Side-chain substitutions in a minibinder against RutB

The target is peroxyureidoacrylate/ureidoacrylate amidohydrolase RutB.

Target sequence: MTKDYEKNTTGLLLVDPYNDFLSPEGKSFTRAKEVADSVNLFEHLKAILSSVRKVGIQVFFVPHHRSEPDDFQNWKHPTPYQLRTKERQVFAKGTWGGEFHSDFQPQKGDVIIKEHWGSSGFANTDLDHQLKMHGVQKIIVIGMLANTCIEATARFGMELGYHVTLVKDATAAFSKEAMHAAHEINGPTFAHAIRTTKELLALM

Starting binder sequence: MSAGDAKTIRELEEKIEVVYKILVALDEAQDEAMLKMMYNKEDGELADKYKARYDTLKAQGEIATAVYKYLRRQLYEARRIAAS

Here is the predicted structure of the unmutated complex.
Amino acid sequence: MTKDYEKNTTGLLLVDPYNDFLSPEGKSFTRAKEVADSVNLFEHLKAILSSVRKVGIQVFFVPHHRSEPDDFQNWKHPTPYQLRTKERQVFAKGTWGGEFHSDFQPQKGDVIIKEHWGSSGFANTDLDHQLKMHGVQKIIVIGMLANTCIEATARFGMELGYHVTLVKDATAAFSKEAMHAAHEINGPTFAHAIRTTKELLALM
Amino acid sequence: MSAGDAKTIRELEEKIEVVYKILVALDEAQDEAMLKMMYNKEDGELADKYKARYDTLKAQGEIATAVYKYLRRQLYEARRIAAS
Repeated sequence: MTKDYEKNTTGLLLVDPYNDFLSPEGKSFTRAKEVADSVNLFEHLKAILSSVRKVGIQVFFVPHHRSEPDDFQNWKHPTPYQLRTKERQVFAKGTWGGEFHSDFQPQKGDVIIKEHWGSSGFANTDLDHQLKMHGVQKIIVIGMLANTCIEATARFGMELGYHVTLVKDATAAFSKEAMHAAHEINGPTFAHAIRTTKELLALM
Repeated sequence: MSAGDAKTIRELEEKIEVVYKILVALDEAQDEAMLKMMYNKEDGELADKYKARYDTLKAQGEIATAVYKYLRRQLYEARRIAAS
């Protein structure tokens, strides 16, 4: 019987595992904390990463651009969200906030994707190329945030022909309403599966 | 854990919850002010009004963040003492 997530054709996309999102002293942690706690986010992220490494599923780190003081200086159309990110220096290059969380570090054989400037990890990056070079046909998308980088990356992946799995309790957002929108309203229009961590781990 | 330790921890948790809600509200207000400033950038007086509002909310957010971090440090210490 073929497994739902065969190791040779499945990739795990770990999106934005920065200290600023995942660590208590992080600049965006407090805003996501209520939702993250409600889904036991940190435990689920660790469990999935551990499981995929054990079975041999390829891990791809999909990072948002790490802020620099002169971000968007020559841009004609930065969004208010982008300007807030620059103003706060979220994920600032060269800072602890812009490092990956200590529990979500790249290991030998992991792929680190070029940083994207908005929401989709595919947009003007090497993600599609790397997935194809590794023979990936199915992607599992976890990390931060459910209704921004997760949603945009997963939707773009579907449009590029990947089978897309969202894991609704291995991500968080800044509100319950944003979580509902991501998984109950938008996700069904592009994801082939929307699972819990427990359901996902049972299929590995 | 003593009754005094449990009371201290509970009081800190309650204070942290209040400050947390203030931080979230201030962060949402900063988003709104930034949005309004950008949507009105062709109206210099109105854009300046929203920039001033944004700057005020940002300063308030920084103070609330400092209080939040202080209270979380106190909670960590209180839990450490209670566990010793």

All structures here are computed, and each effect comes from comparing predictions, not from measurement.

The first step is M34K, in the binder's first helix. Its predicted effect is to reduce target engagement relative to the starting design. The methionine rests against P80 and L83, nonpolar residues of a target helix, whereas the lysine cannot be placed with confidence. A charged amine is probably a poor partner for this patch, though the uncertain placement leaves the cause open. M34 stays.

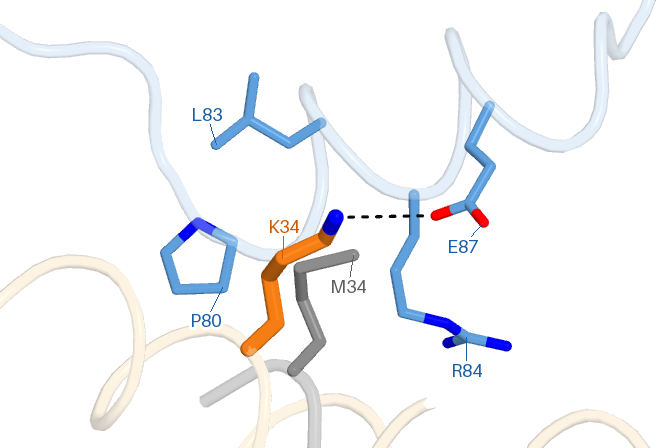
M34K with the old side chain in gray, the new one in orange, and target residues P80, L83, R84 and E87 in blue. In every panel, a dashed line is a polar contact in that particular model; the text counts only contacts that most of the models share.

Taken on its own, K58R in the binder's second helix appears neutral for predicted binding. The lysine lies against target E87 and forms a salt bridge with it, while the arginine keeps the positive charge but only grazes that glutamate. This particular pairing may therefore contribute little. The binder keeps K58.

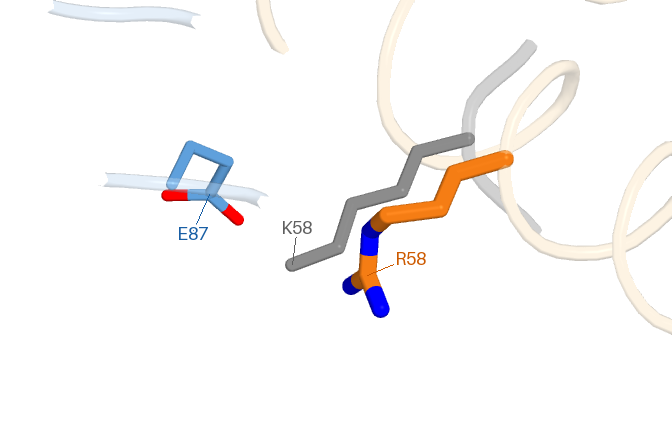
K58R shown with target residue E87.

The Y20T variant, altered in the first helix, is predicted to bind far more tightly than the best design so far. The tyrosine contacts target T30 and E34 and hydrogen-bonds to the E34 backbone, whereas the threonine keeps only the T30 contact. Elsewhere, binder V24 now meets target R31, binder Y68 settles against target P24 and hydrogen-bonds to its backbone, and binder R72 is no longer near the like charge of target K33. Removing the bulky ring plausibly lets both helices seat better. Y20T is carried forward.

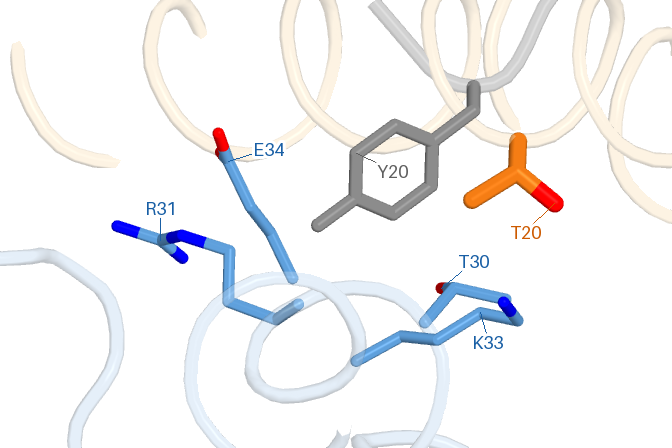
Y20T shown with target residues T30, R31, K33 and E34.

The predicted effect of R72S, in the binder's second helix, is reduced engagement relative to the best design so far. In that design the arginine lies across P24 and E25 of a target loop and forms a salt bridge with E25. Serine scarcely reaches E25 and is probably too short to cover the loop. This step alone cannot separate the loss of charge from the loss of packing, and the substitution is dropped.

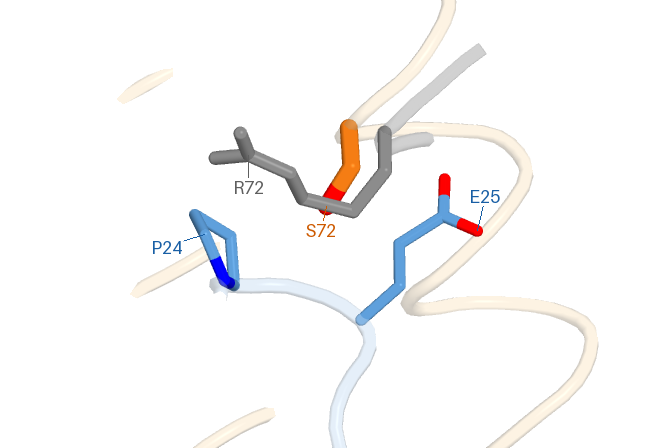
R72S shown with target residues P24 and E25.

By itself, T20N in the binder's first helix appears to disfavor binding in the prediction. Threonine and asparagine both touch target T30, so the contacts do not account for the difference. One possibility is that the branched, methyl-bearing threonine fits there better than a longer, more polar amide. T20 is retained.

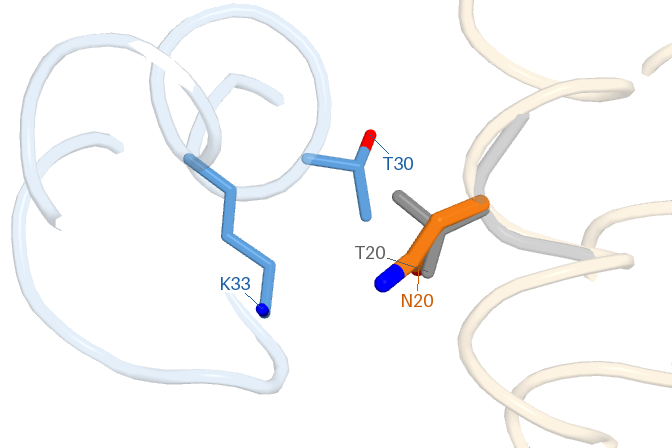
T20N shown with target residues T30 and K33.

The V24L variant, changed one turn farther along the same helix, is expected to bind far less tightly than the best design so far. Valine sits against target R31, but leucine, despite its extra carbon, hardly makes contact. Farther away, binder M34 loses target L83 and binder M38 loses target T79, although binder D31 gains a salt bridge with target R88. These distant changes suggest that leucine fits poorly and shifts the helix on the target. V24 stays.

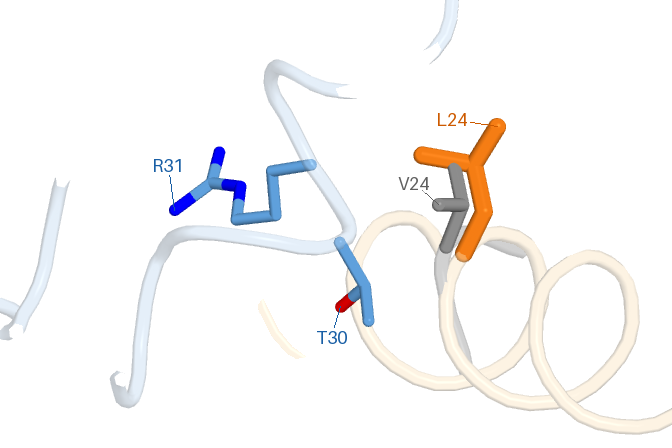
V24L shown with target residues T30 and R31.

With Y68T, in the binder's second helix, modelled engagement falls far below that of the best design so far. The tyrosine contacts target P24 and T30 and hydrogen-bonds to the P24 backbone, while the threonine makes no lasting contact with the target. Binder V24 also parts from target R31 and binder R72 from target P24, though binder L23 comes against target T30. The long aromatic side chain seems to anchor this end of the interface, and Y68 is kept.

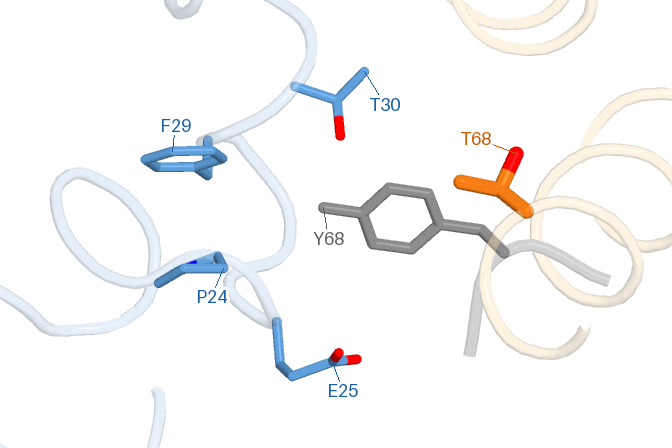
Y68T shown with target residues P24, E25, F29 and T30.

Considered alone, R72L in the binder's second helix is predicted to favor binding. Leucine gives up the arginine's salt bridge with target E25 but still lies against both P24 and E25. Read alongside the serine variant, this suggests that covering the loop matters more than pairing with its charge. A nonpolar side chain can suit both the proline ring and the methylene groups of the glutamate. R72L joins Y20T in the best design so far.

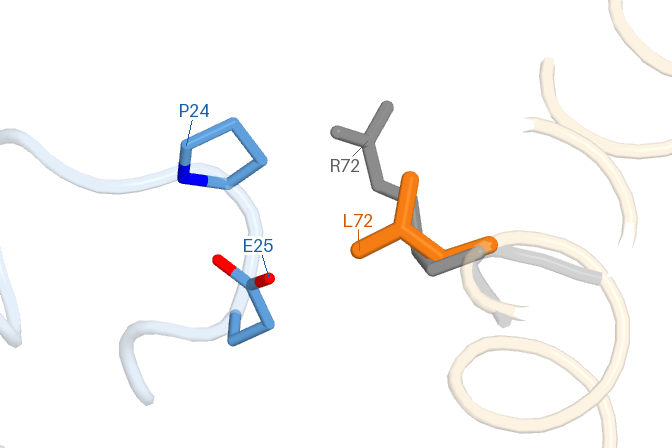
R72L shown with target residues P24 and E25.

The T20L variant, in the first helix, is predicted to bind less tightly than the best design so far. Leucine keeps the threonine's contact with target T30 and also reaches target K33, so touching more of the target is no guarantee of improvement. Tyrosine, asparagine and leucine all rank below threonine here, which is consistent with a site that prefers a compact side chain branched close to the backbone. T20 remains.

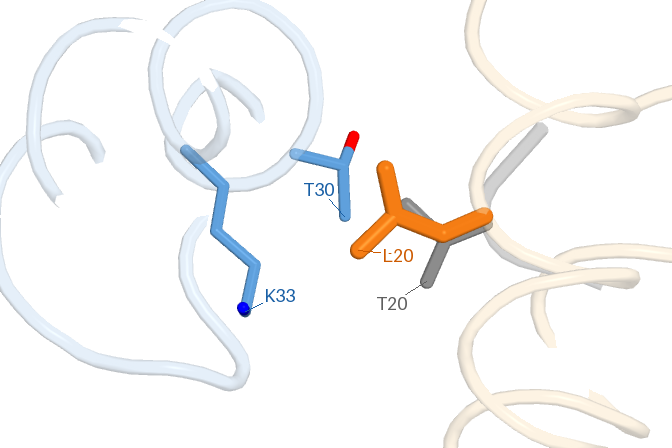
T20L shown with target residues T30 and K33.

The substitution M34F, in the binder's first helix, leaves computed engagement comparable to that of the best design so far. Methionine at this stage contacts target P80, L83 and R84, and phenylalanine trades P80 for E87. Binder Y39 picks up target P80 and binder Y54 gains a hydrogen bond to target E87, while binder M38 loses target T79 and L83. The gains and losses may cancel, with either large nonpolar residue serving where lysine does not. M34 is retained.

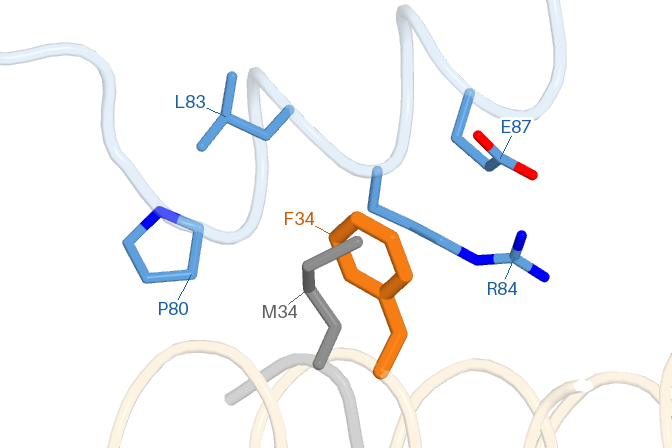
M34F shown with target residues P80, L83, R84 and E87.

Taken on its own, L72D in the binder's second helix appears to disfavor predicted binding strongly. The leucine's packing against target P24 and E25 is lost, and the aspartate places a negative charge near that of E25. Binder Y68 also loses its hydrogen bond to the target P24 backbone. Repulsion and reduced nonpolar contact probably combine to loosen the hold on this loop. L72 stays.

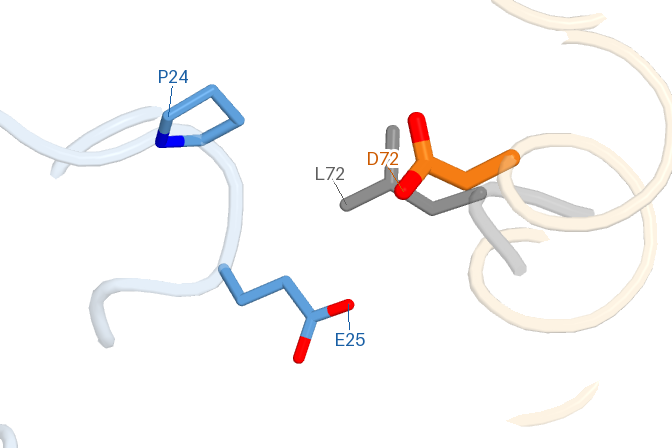
L72D shown with target residues P24 and E25.

The V24A variant, in the first helix, is expected to bind about as tightly as the best design so far. Like valine, alanine rests against target R31. Binder T20 and L23 gain contacts with target K33 and T30, respectively, and binder Y54 hydrogen-bonds to target E87, while binder M34 loses target L83. Given the leucine result, the position seems to accept a smaller side chain much more readily than a larger one. V24 is kept.

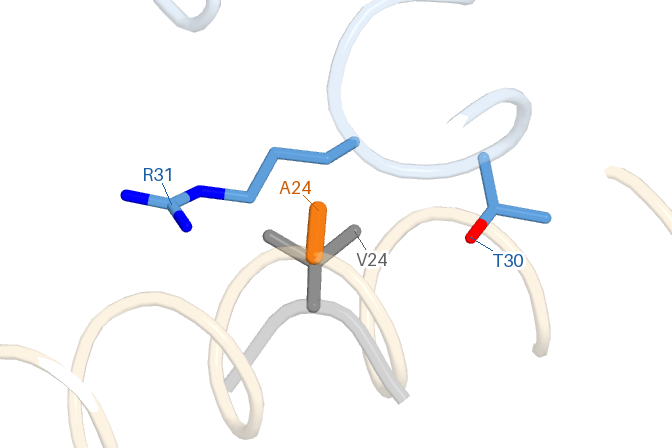
V24A shown with target residues T30 and R31.

The predicted effect of Y68F, in the binder's second helix, is a large reduction in engagement relative to the best design so far. Phenylalanine preserves the contact with target T30 but lacks the hydroxyl, and the hydrogen bond to the target P24 backbone disappears. Threonine, which has a hydroxyl but little reach, also loses that bond. Together they imply that the site needs both the hydroxyl and a ring to position it. Y68 remains.

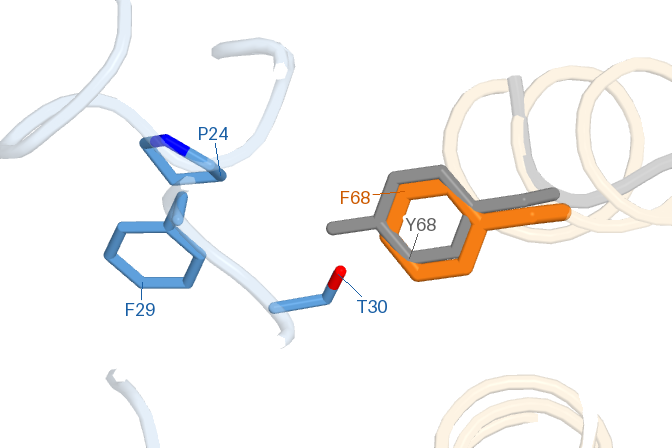
Y68F shown with target residues P24, F29 and T30.

In isolation, M38E in the binder's first helix appears neutral for modelled binding. Methionine touches target T79, P80 and L83. Glutamate keeps P80 and L83, and binder Q30 loses a hydrogen bond to target R84. The glutamate's methylene groups may supply enough packing while its charge stays exposed to solvent. The substitution is not carried forward.

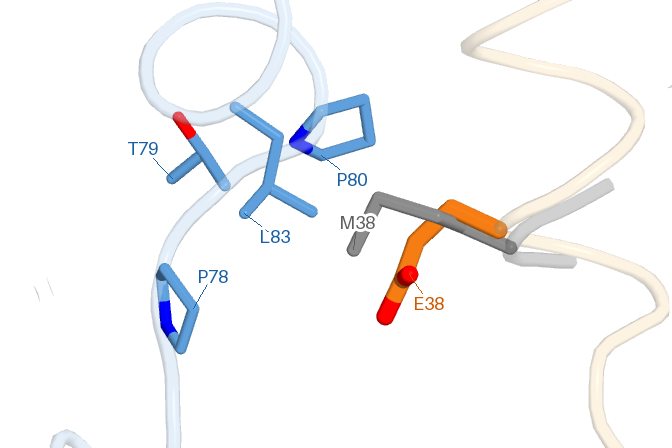
M38E shown with target residues P78, T79, P80 and L83.

The L23T variant, also in the first helix, is predicted to bind about as tightly as the best design so far. Both leucine and threonine merely brush target T30. With so little contact, a change in size and polarity probably has little to disturb or improve. The binder keeps L23.

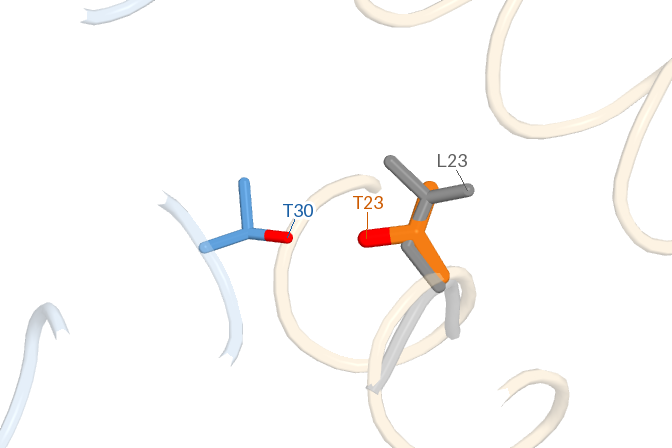
L23T shown with target residue T30.

With Y54F, in the binder's second helix, predicted engagement is comparable to that of the best design so far. The tyrosine lies against target R84 and hydrogen-bonds to it. Phenylalanine loses that bond but contacts both R84 and E87, while binder M38 loses target T79. Unlike the hydroxyl of binder Y68, this one seems dispensable, perhaps because target R84 has other polar partners in binder D27, Q30 and D31. Y54 is retained.

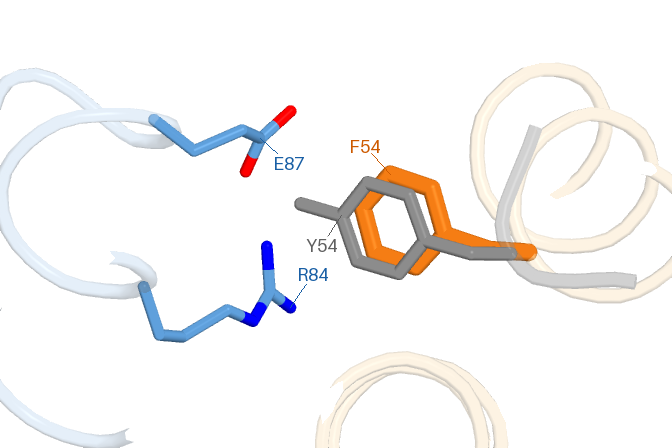
Y54F shown with target residues R84 and E87.

The best design of the series carries Y20T and R72L. It ranks far above the starting design in predicted binding, and its interface is modelled with confidence.

Final binder sequence: MSAGDAKTIRELEEKIEVVTKILVALDEAQDEAMLKMMYNKEDGELADKYKARYDTLKAQGEIATAVYKYLLRQLYEARRIAAS

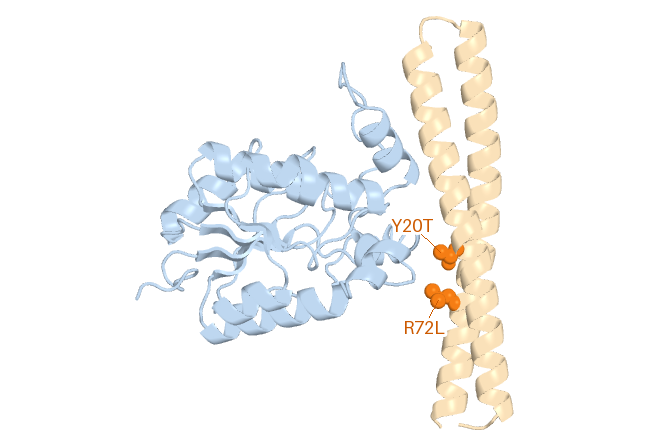
The whole final complex, with the target in pale blue, the binder in pale orange, and the side chains changed by Y20T and R72L as orange spheres.

The predictions favor a binder that fits closely against the target's P24 and E25 loop and the nearby helical T30 and R31. Binder position 68 calls for tyrosine, whose hydroxyl reaches the loop backbone, and both phenylalanine and threonine are very costly there. Binder position 72 does best with leucine, ahead of a salt-bridging arginine; serine and especially aspartate are to be avoided. On the binder's first helix, compact residues are preferred: threonine at 20 over tyrosine, asparagine or leucine, and valine or alanine at 24 over leucine.

In the middle of the modelled interface, binder D27 and D31 form salt bridges with target R31 and R84, and D27 also pairs with target R88. Binder Q30 hydrogen-bonds to target R84, and binder L35 rests on target P80. These binder positions are never varied, so their importance is inferred from contacts alone.

Over target P80 and L83, the predictions favor a large nonpolar residue at binder position 34, with methionine and phenylalanine comparable and lysine worse. Binder positions 23, 38, 54 and 58 each tolerate the one alternative tried. Overall, the predictions reward side chains sized to their sites, nonpolar cover for the target loop and a preserved hydrogen bond to its backbone, and they penalize extra bulk beside target T30 and R31 and a negative charge beside target E25.